Mutating a minibinder against an SMI1/KNR4 family protein

The target is an SMI1/KNR4 family (SUKH-1) protein from Eubacteriales, or possibly one domain of it.

Target sequence: MWAKFDFNDPYEGEIIESINNIPIPVEYIDFMKKHNGGEGDTGKSWLLLYPFEELVEINEDYQEYLKDGFIIGSNGGGELFGINGDGKYFIVPDIVEEEYLTVIGNSIENLPEDINRYWSNQ

Starting binder: RIRERLREILREVVERGEEVAPEEIRDYIEKLREVIRSGEVKSPREIEDVESFISWLERHLEELERQ

Structure prediction before any mutation:
Amino acid sequence: MWAKFDFNDPYEGEIIESINNIPIPVEYIDFMKKHNGGEGDTGKSWLLLYPFEELVEINEDYQEYLKDGFIIGSNGGGELFGINGDGKYFIVPDIVEEEYLTVIGNSIENLPEDINRYWSNQ
Amino acid sequence: RIRERLREILREVVERGEEVAPEEIRDYIEKLREVIRSGEVKSPREIEDVESFISWLERHLEELERQ
Repeated sequence: MWAKFDFNDPYEGEIIESINNIPIPVEYIDFMKKHNGGEGDTGKSWLLLYPFEELVEINEDYQEYLKDGFIIGSNGGGELFGINGDGKYFIVPDIVEEEYLTVIGNSIENLPEDINRYWSNQ
Repeated sequence: RIRERLREILREVVERGEEVAPEEIRDYIEKLREVIRSGEVKSPREIEDVESFISWLERHLEELERQ
């Protein structure tokens, strides 16, 4: 499903290993070294994946509301995507409350399919 | 309400993909801009995300019009 995604160039900057004391999965770091985020169509949803260098600043806004995770992207329609402390991928409303967080997957490679499956079950 | 409107626009554009006419894409872009202008979207992050979606649609529109 990444085949239709408009990826940014590879990330070549400083590598950080955590955001808000939550570890960044190595597989996510490796992905961003090849593709520094981007935007595109998953099949059933639009996905904006934020550039790696923007994540720290972006997540400063959420650190009070999200204690076990950090935000990596958006669907442009009022929901955010993130990674929790167990390395699982989740979706949450953009008015972030941990009780509304839904785990949708466990790898960046499958994220488009996991998003589509989430939408199919709604 | 605002999330439902954004979600509907997003679903229509994504699911119809290449079948969306340029006029429809322009209409969706204008609706998204009105959502921003109206002040119904208040979060700076959400505004930036919607503007990124608009830019993606504008690139798609340019592609179609070159054909």

All structures and outcomes here are model predictions, and experiments might show something different.

We begin with L32A, in the binder's second helix, where the leucine has no steady contact with the target. Is the variant better, worse or tied? Better, by prediction, so it becomes the reference, the best design so far, on which we build. The alanine makes no steady contact either, but the binder shifts its pose. Its R7 leaves target W119, settles against target E79 and forms a backbone-to-backbone hydrogen bond with target G77. The effect is presumably indirect, perhaps through the way the helices pack together.

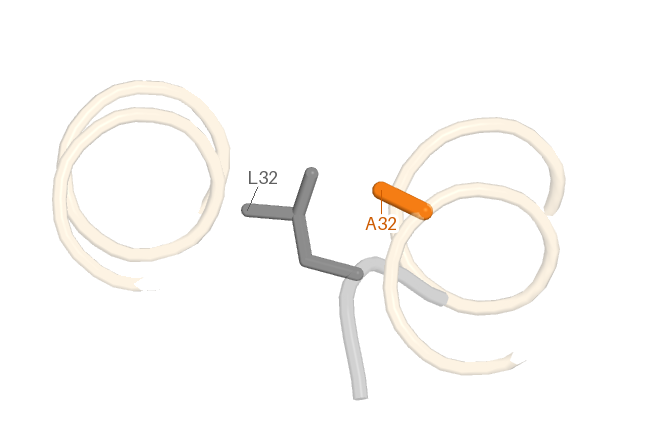
L32A, with no target residue near enough to draw; close-ups show the old side chain in gray, the new one in orange and target residues in blue. Each close-up shows one of several predicted models, with close polar atoms joined by dashes; only those that persist from model to model count as bonds in the text.

Binder R11, in the first helix, rests on target W119, and binder F53, in the third, lies against target G76 and G77. Could R11Y and F53W together boost binding? No, predicted binding falls sharply, and the variant has no reliable placement on the target. With no contacts to inspect and two mutations at once, we cannot yet say which is responsible.

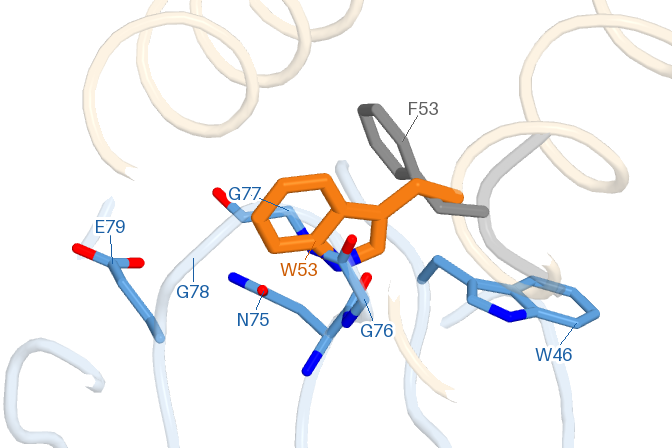
F53W laid onto the reference pose, with target W46 and N75 through E79.

Binder R3, in the first helix, forms a salt bridge with target D94. Binder W56, in the third, lies on target S45 and W46 and hydrogen-bonds to target D41. What is your verdict on R3Y with W56F: a help, a hindrance or neither? A predicted hindrance. Y3 touches target G78 instead of D94, and F56 keeps only target W46. Tyrosine has no positive charge to offer an aspartate, and phenylalanine lacks tryptophan's breadth and ring NH, so either loss could matter.

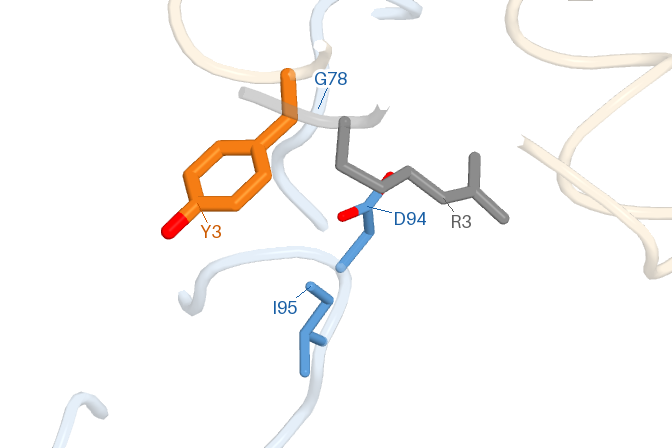
R3Y with target G78, D94 and I95.

In the binder's first helix, L10 touches target N75 and W119, while V14 touches target K44, S45 and W119. What do L10V and V14I do to the strength of the complex? They are predicted to weaken it. The pose shifts and both positions leave W119: V10 meets target W46, and I14 spreads over target D41 and G43 through W46. Binder R7 also loses its backbone bond to target G77. The pair may seat this helix less well, though neither mutation can be singled out.

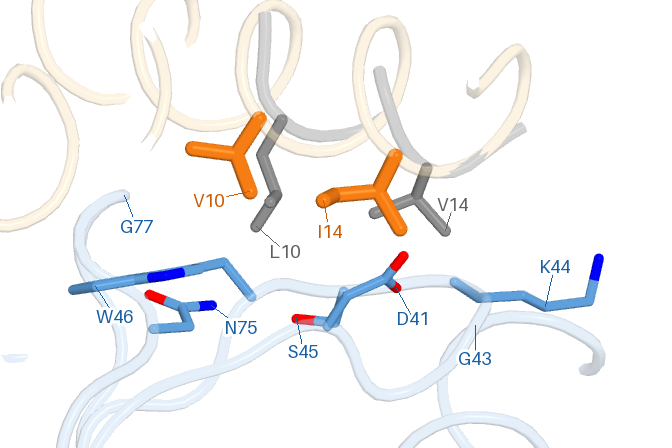
V14I and L10V, with the old binder laid onto the new pose, near target D41, G43 through W46, N75 and G77.

Now take R11Y alone, replacing the binder arginine that rests on target W119. Better, worse or a tie? The prediction is better, and this is the new reference. Y11 keeps the W119 contact and adds a hydrogen bond to target E79. Tyrosine plausibly suits a spot that offers an aromatic neighbor for its ring and a carboxylate for its hydroxyl. Elsewhere, binder R59 gains a salt bridge with target D6, while binder W56 gives up its bond to target D41. Suspicion for the earlier double mutant's loss now falls on F53W.

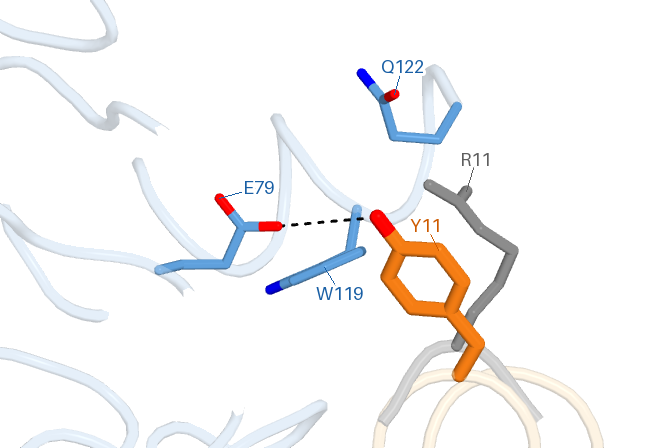
R11Y with target E79, W119 and Q122.

Binder R45, in the third helix, leans on target Y50 and pairs its charge with target E54. Could R45I raise affinity? No, it likely lowers it. Isoleucine keeps Y50 and adds target I58, but the salt bridge is gone, and binder D49 no longer packs against Y50. The extra hydrophobic contact apparently does not make up for these losses.

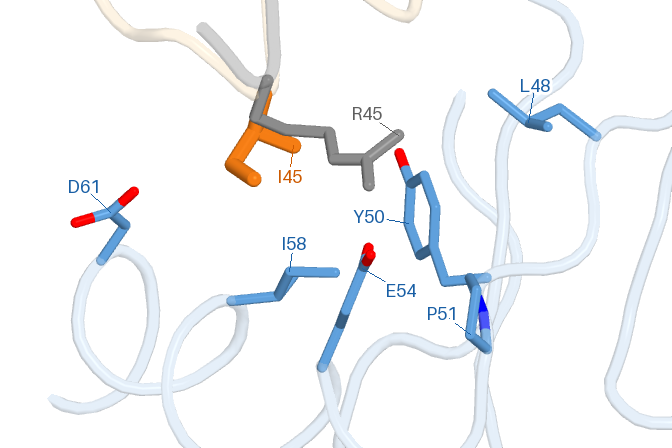
R45I with target L48, Y50, P51, E54 and I58.

Binder W56 still covers target S45 and W46. Would you call W56V a help, a hindrance or neither? A severe hindrance in the prediction, which no longer settles on a dependable binding arrangement. A short, branched valine probably cannot replace the broad surface that tryptophan lays against the target's own tryptophan.

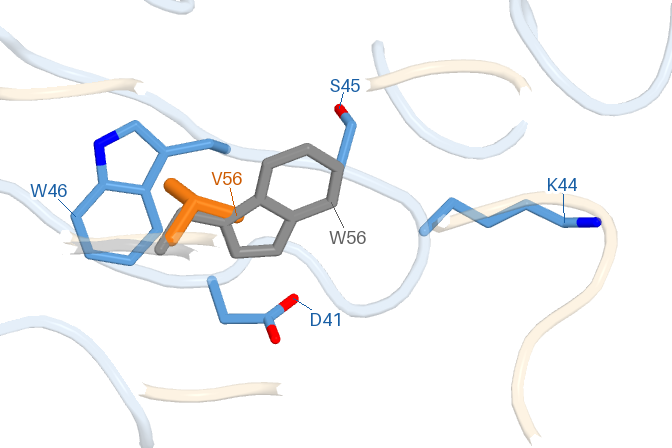
W56V laid onto the reference pose, with target D41, K44, S45 and W46.

Binder R3 touches target I95 and forms its salt bridge with target D94, while binder Y11 engages target E79 and W119. How do R3Q and Y11H affect the complex? They weaken it, as modelled. Q3 only grazes target G77 and G78, and H11 stays on W119 without the bond to E79. Neutral glutamine cannot form a salt bridge and histidine has less reach than tyrosine, so losing either acidic partner may contribute.

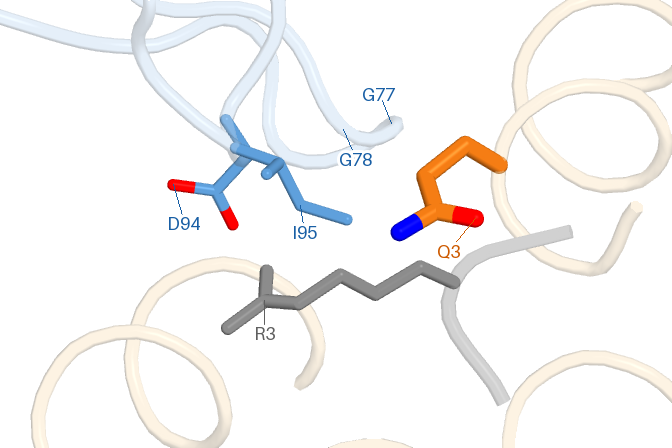
R3Q with target G77, G78, D94 and I95.

Next, Y11H is paired with R45K. The binder's tyrosine contacts target E79 and W119, and its arginine contacts target Y50 and E54. Better, worse or level? Predicted to be worse. K45 preserves both Y50 and the E54 salt bridge and adds target I58, whereas H11 again keeps W119 but misses E79. Binder R59 also loses its bridge to target D6. The repeated loss at E79 makes histidine a reasonable suspect, but neither mutation has been tried alone.

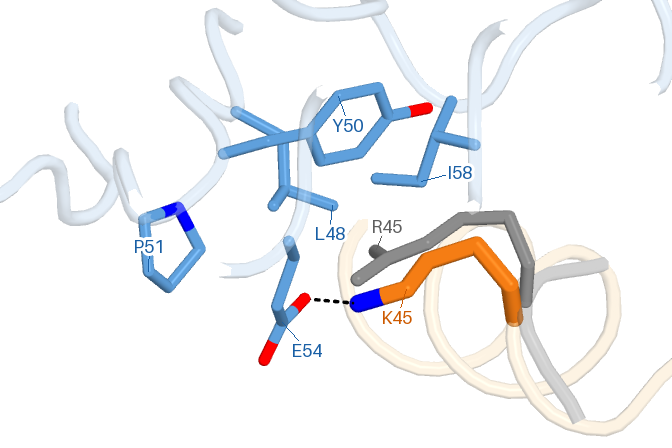
R45K with target L48, Y50, P51, E54 and I58.

Binder V14 touches target S45 and W119. Binder S52, in the third helix, sits against target L48 and hydrogen-bonds to target E39 and W46. Might V14H with S52Y tighten binding? No, the predicted loss is large, and the binder finds no convincing position. Tyrosine may be too bulky for the serine's close quarters, or histidine may be a poor substitute for a nonpolar valine; this variant cannot distinguish the two.

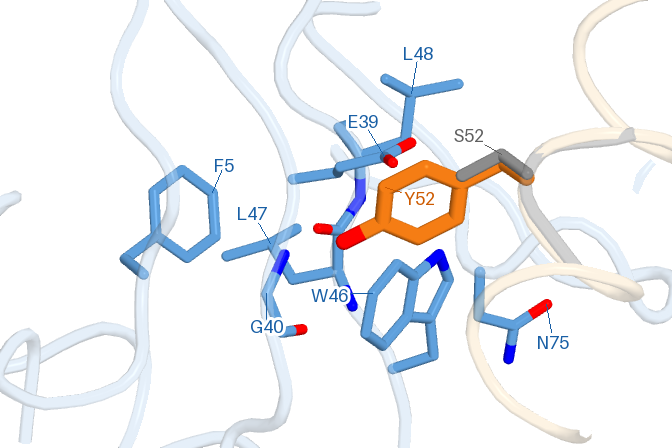
S52Y laid onto the reference pose, with target E39, G40, W46, L48 and N75.

Consider R3K with V14I, where the binder's arginine meets target D94 and I95 and its valine meets target S45 and W119. Do they help, hinder or do neither? They are predicted to help, and both enter the reference. K3 keeps the D94 salt bridge, though not the touch on I95, and I14 has the same partners as valine. The contacts do not explain the gain. Isoleucine may fill the space a little more fully, but the credit belongs to the pair.

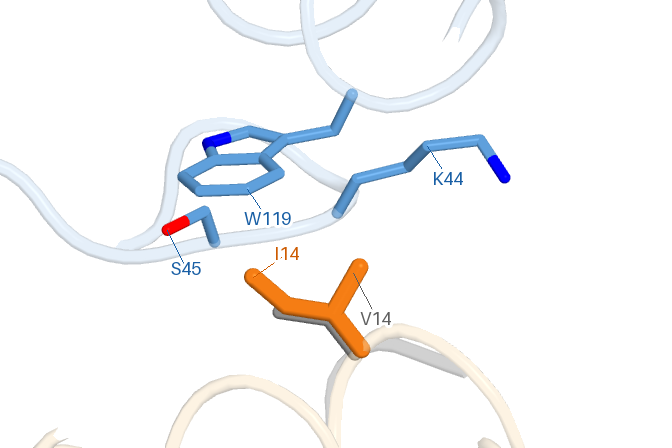
V14I with target K44, S45 and W119.

What does F53W do on its own, replacing the binder phenylalanine that lies on target G76 and G77? It greatly weakens the predicted complex, leaving no trustworthy pose. Glycines have no side chains, so a ring here lies close to the target's backbone. The larger tryptophan may be harder to accommodate in that setting.

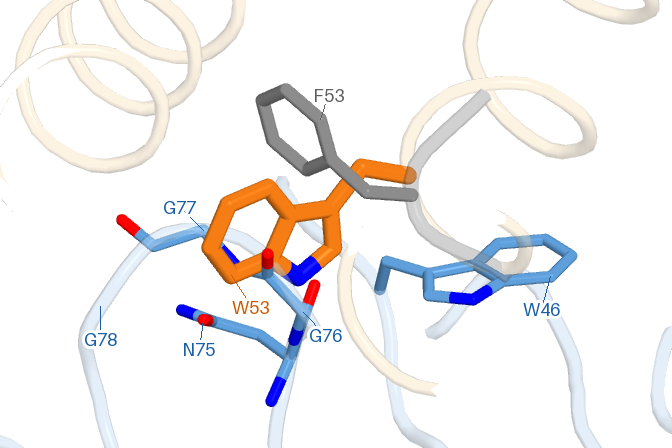
F53W laid onto the reference pose, with target W46 and N75 through G78.

Try W56M, at the binder position that covers target S45 and W46. Is it better, worse or a tie? Far worse by prediction, again without a well-defined placement. Methionine is longer than valine and still hydrophobic, but it is narrow and flexible. Together, the two results suggest that this patch calls for a broad, flat ring.

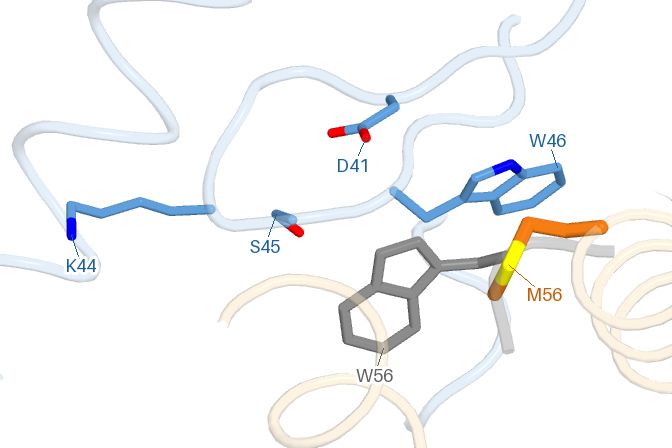
W56M with target D41, K44, S45 and W46.

Binder R59, late in the third helix, rests on target W46, forms a salt bridge with target D6 and hydrogen-bonds to the backbone of target K4. Could R59K improve binding? No, it is expected to reduce it greatly. Lysine keeps only W46, and binder S55 loses its own contact with that residue. Arginine's longer reach and flat, multi-donor tip probably allow interactions that charge alone cannot secure.

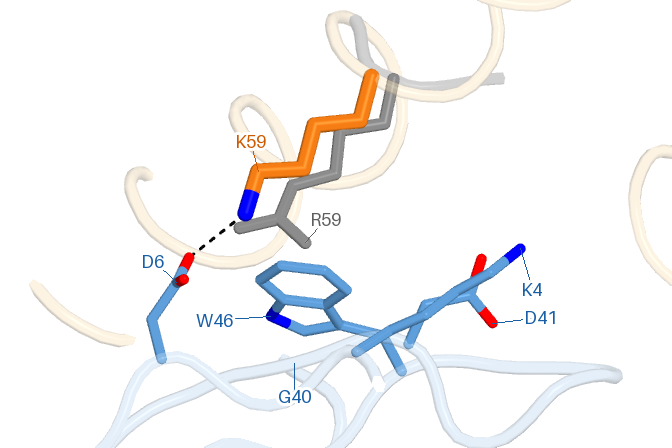
R59K with target K4, D6, G40, D41 and W46.

Binder L10 lies against target N75, G77 and W119, and binder S55, in the third helix, touches target W46. What is your call on L10N with S55R: help, hindrance or neither? A predicted help, and both are carried forward. N10 hydrogen-bonds to the backbone of target G77, and R55 forms a salt bridge with target E39. These come despite lost hydrogen bonds from binder D49 to target S74 and from binder R59 to target K4. An amide suits exposed backbone and arginine suits a glutamate, so either or both may account for the gain.

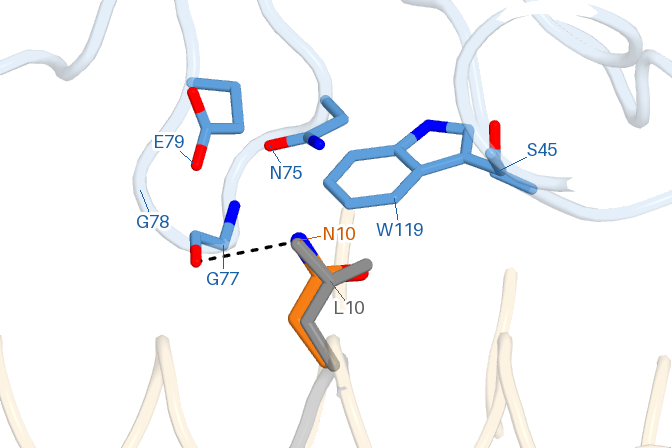
L10N with target S45, N75, G77, G78, E79 and W119.

Binder I25, in the second helix, has no steady target contact, while binder F53 still lies on target G76 and G77. What do I25M and F53W do to the complex? They are predicted to weaken it. This time a pose holds: W53 sits on the same glycines, M25 makes no steady contact, and binder W56 gains a hydrogen bond to target D41. These contacts do not explain the decline. Tryptophan can evidently fit in this background, though every variant containing it has fallen short of its reference.

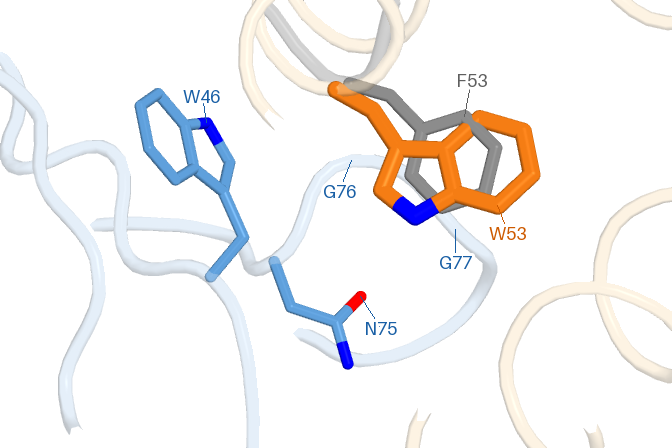
F53W with target W46, N75, G76 and G77.

The best design overall is therefore the one reached with L10N and S55R, which also carries R3K, R11Y, V14I and L32A. It is predicted to bind far better than the starting binder, with a confidently modelled interface.

Final binder: RIKERLREINYEVIERGEEVAPEEIRDYIEKAREVIRSGEVKSPREIEDVESFIRWLERHLEELERQ

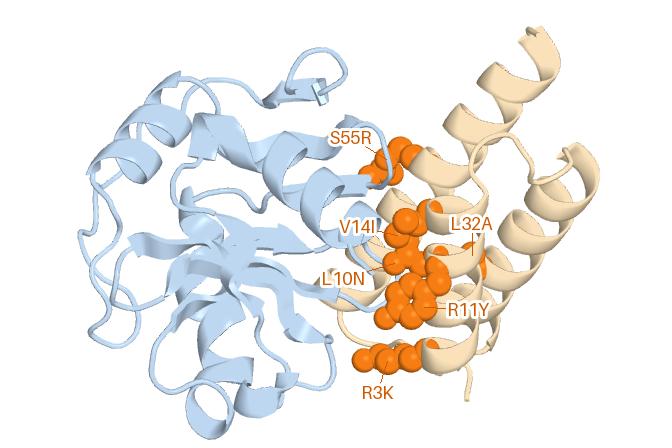
The final complex, with the target in pale blue, the binder in pale orange and side chains that differ from the start as orange spheres.

So what does this target want from a binder? The predictions favor an interface carried by the first and third helices, with aromatic contacts flanked by polar and charged ones. In the third helix, they favor binder W56 over target S45 and W46, binder F53 against target G76 and G77, and a small hydrogen-bonding serine at binder position 52. Around these, binder R45, R55 and R59 pair with target E54, E39 and D6, respectively.

In the first helix, they favor binder Y11 spanning target W119 and E79, with a branched nonpolar residue at 14. Binder N10 offers a bond to the target's glycine loop, although it was only tried together with R55. Variants that kept a positive charge at binder position 3 fared better than those that lost it, but in the final model it is binder R7 that bridges to target D94, as well as E79. Away from the interface, alanine is preferred to leucine at binder position 32.

The predictions most clearly discourage shrinking binder W56, enlarging F53, swapping R59 for lysine and replacing R45 with isoleucine. Histidine at binder position 11 or 14 and tyrosine at 52 also look unpromising, though that evidence comes only from paired mutations.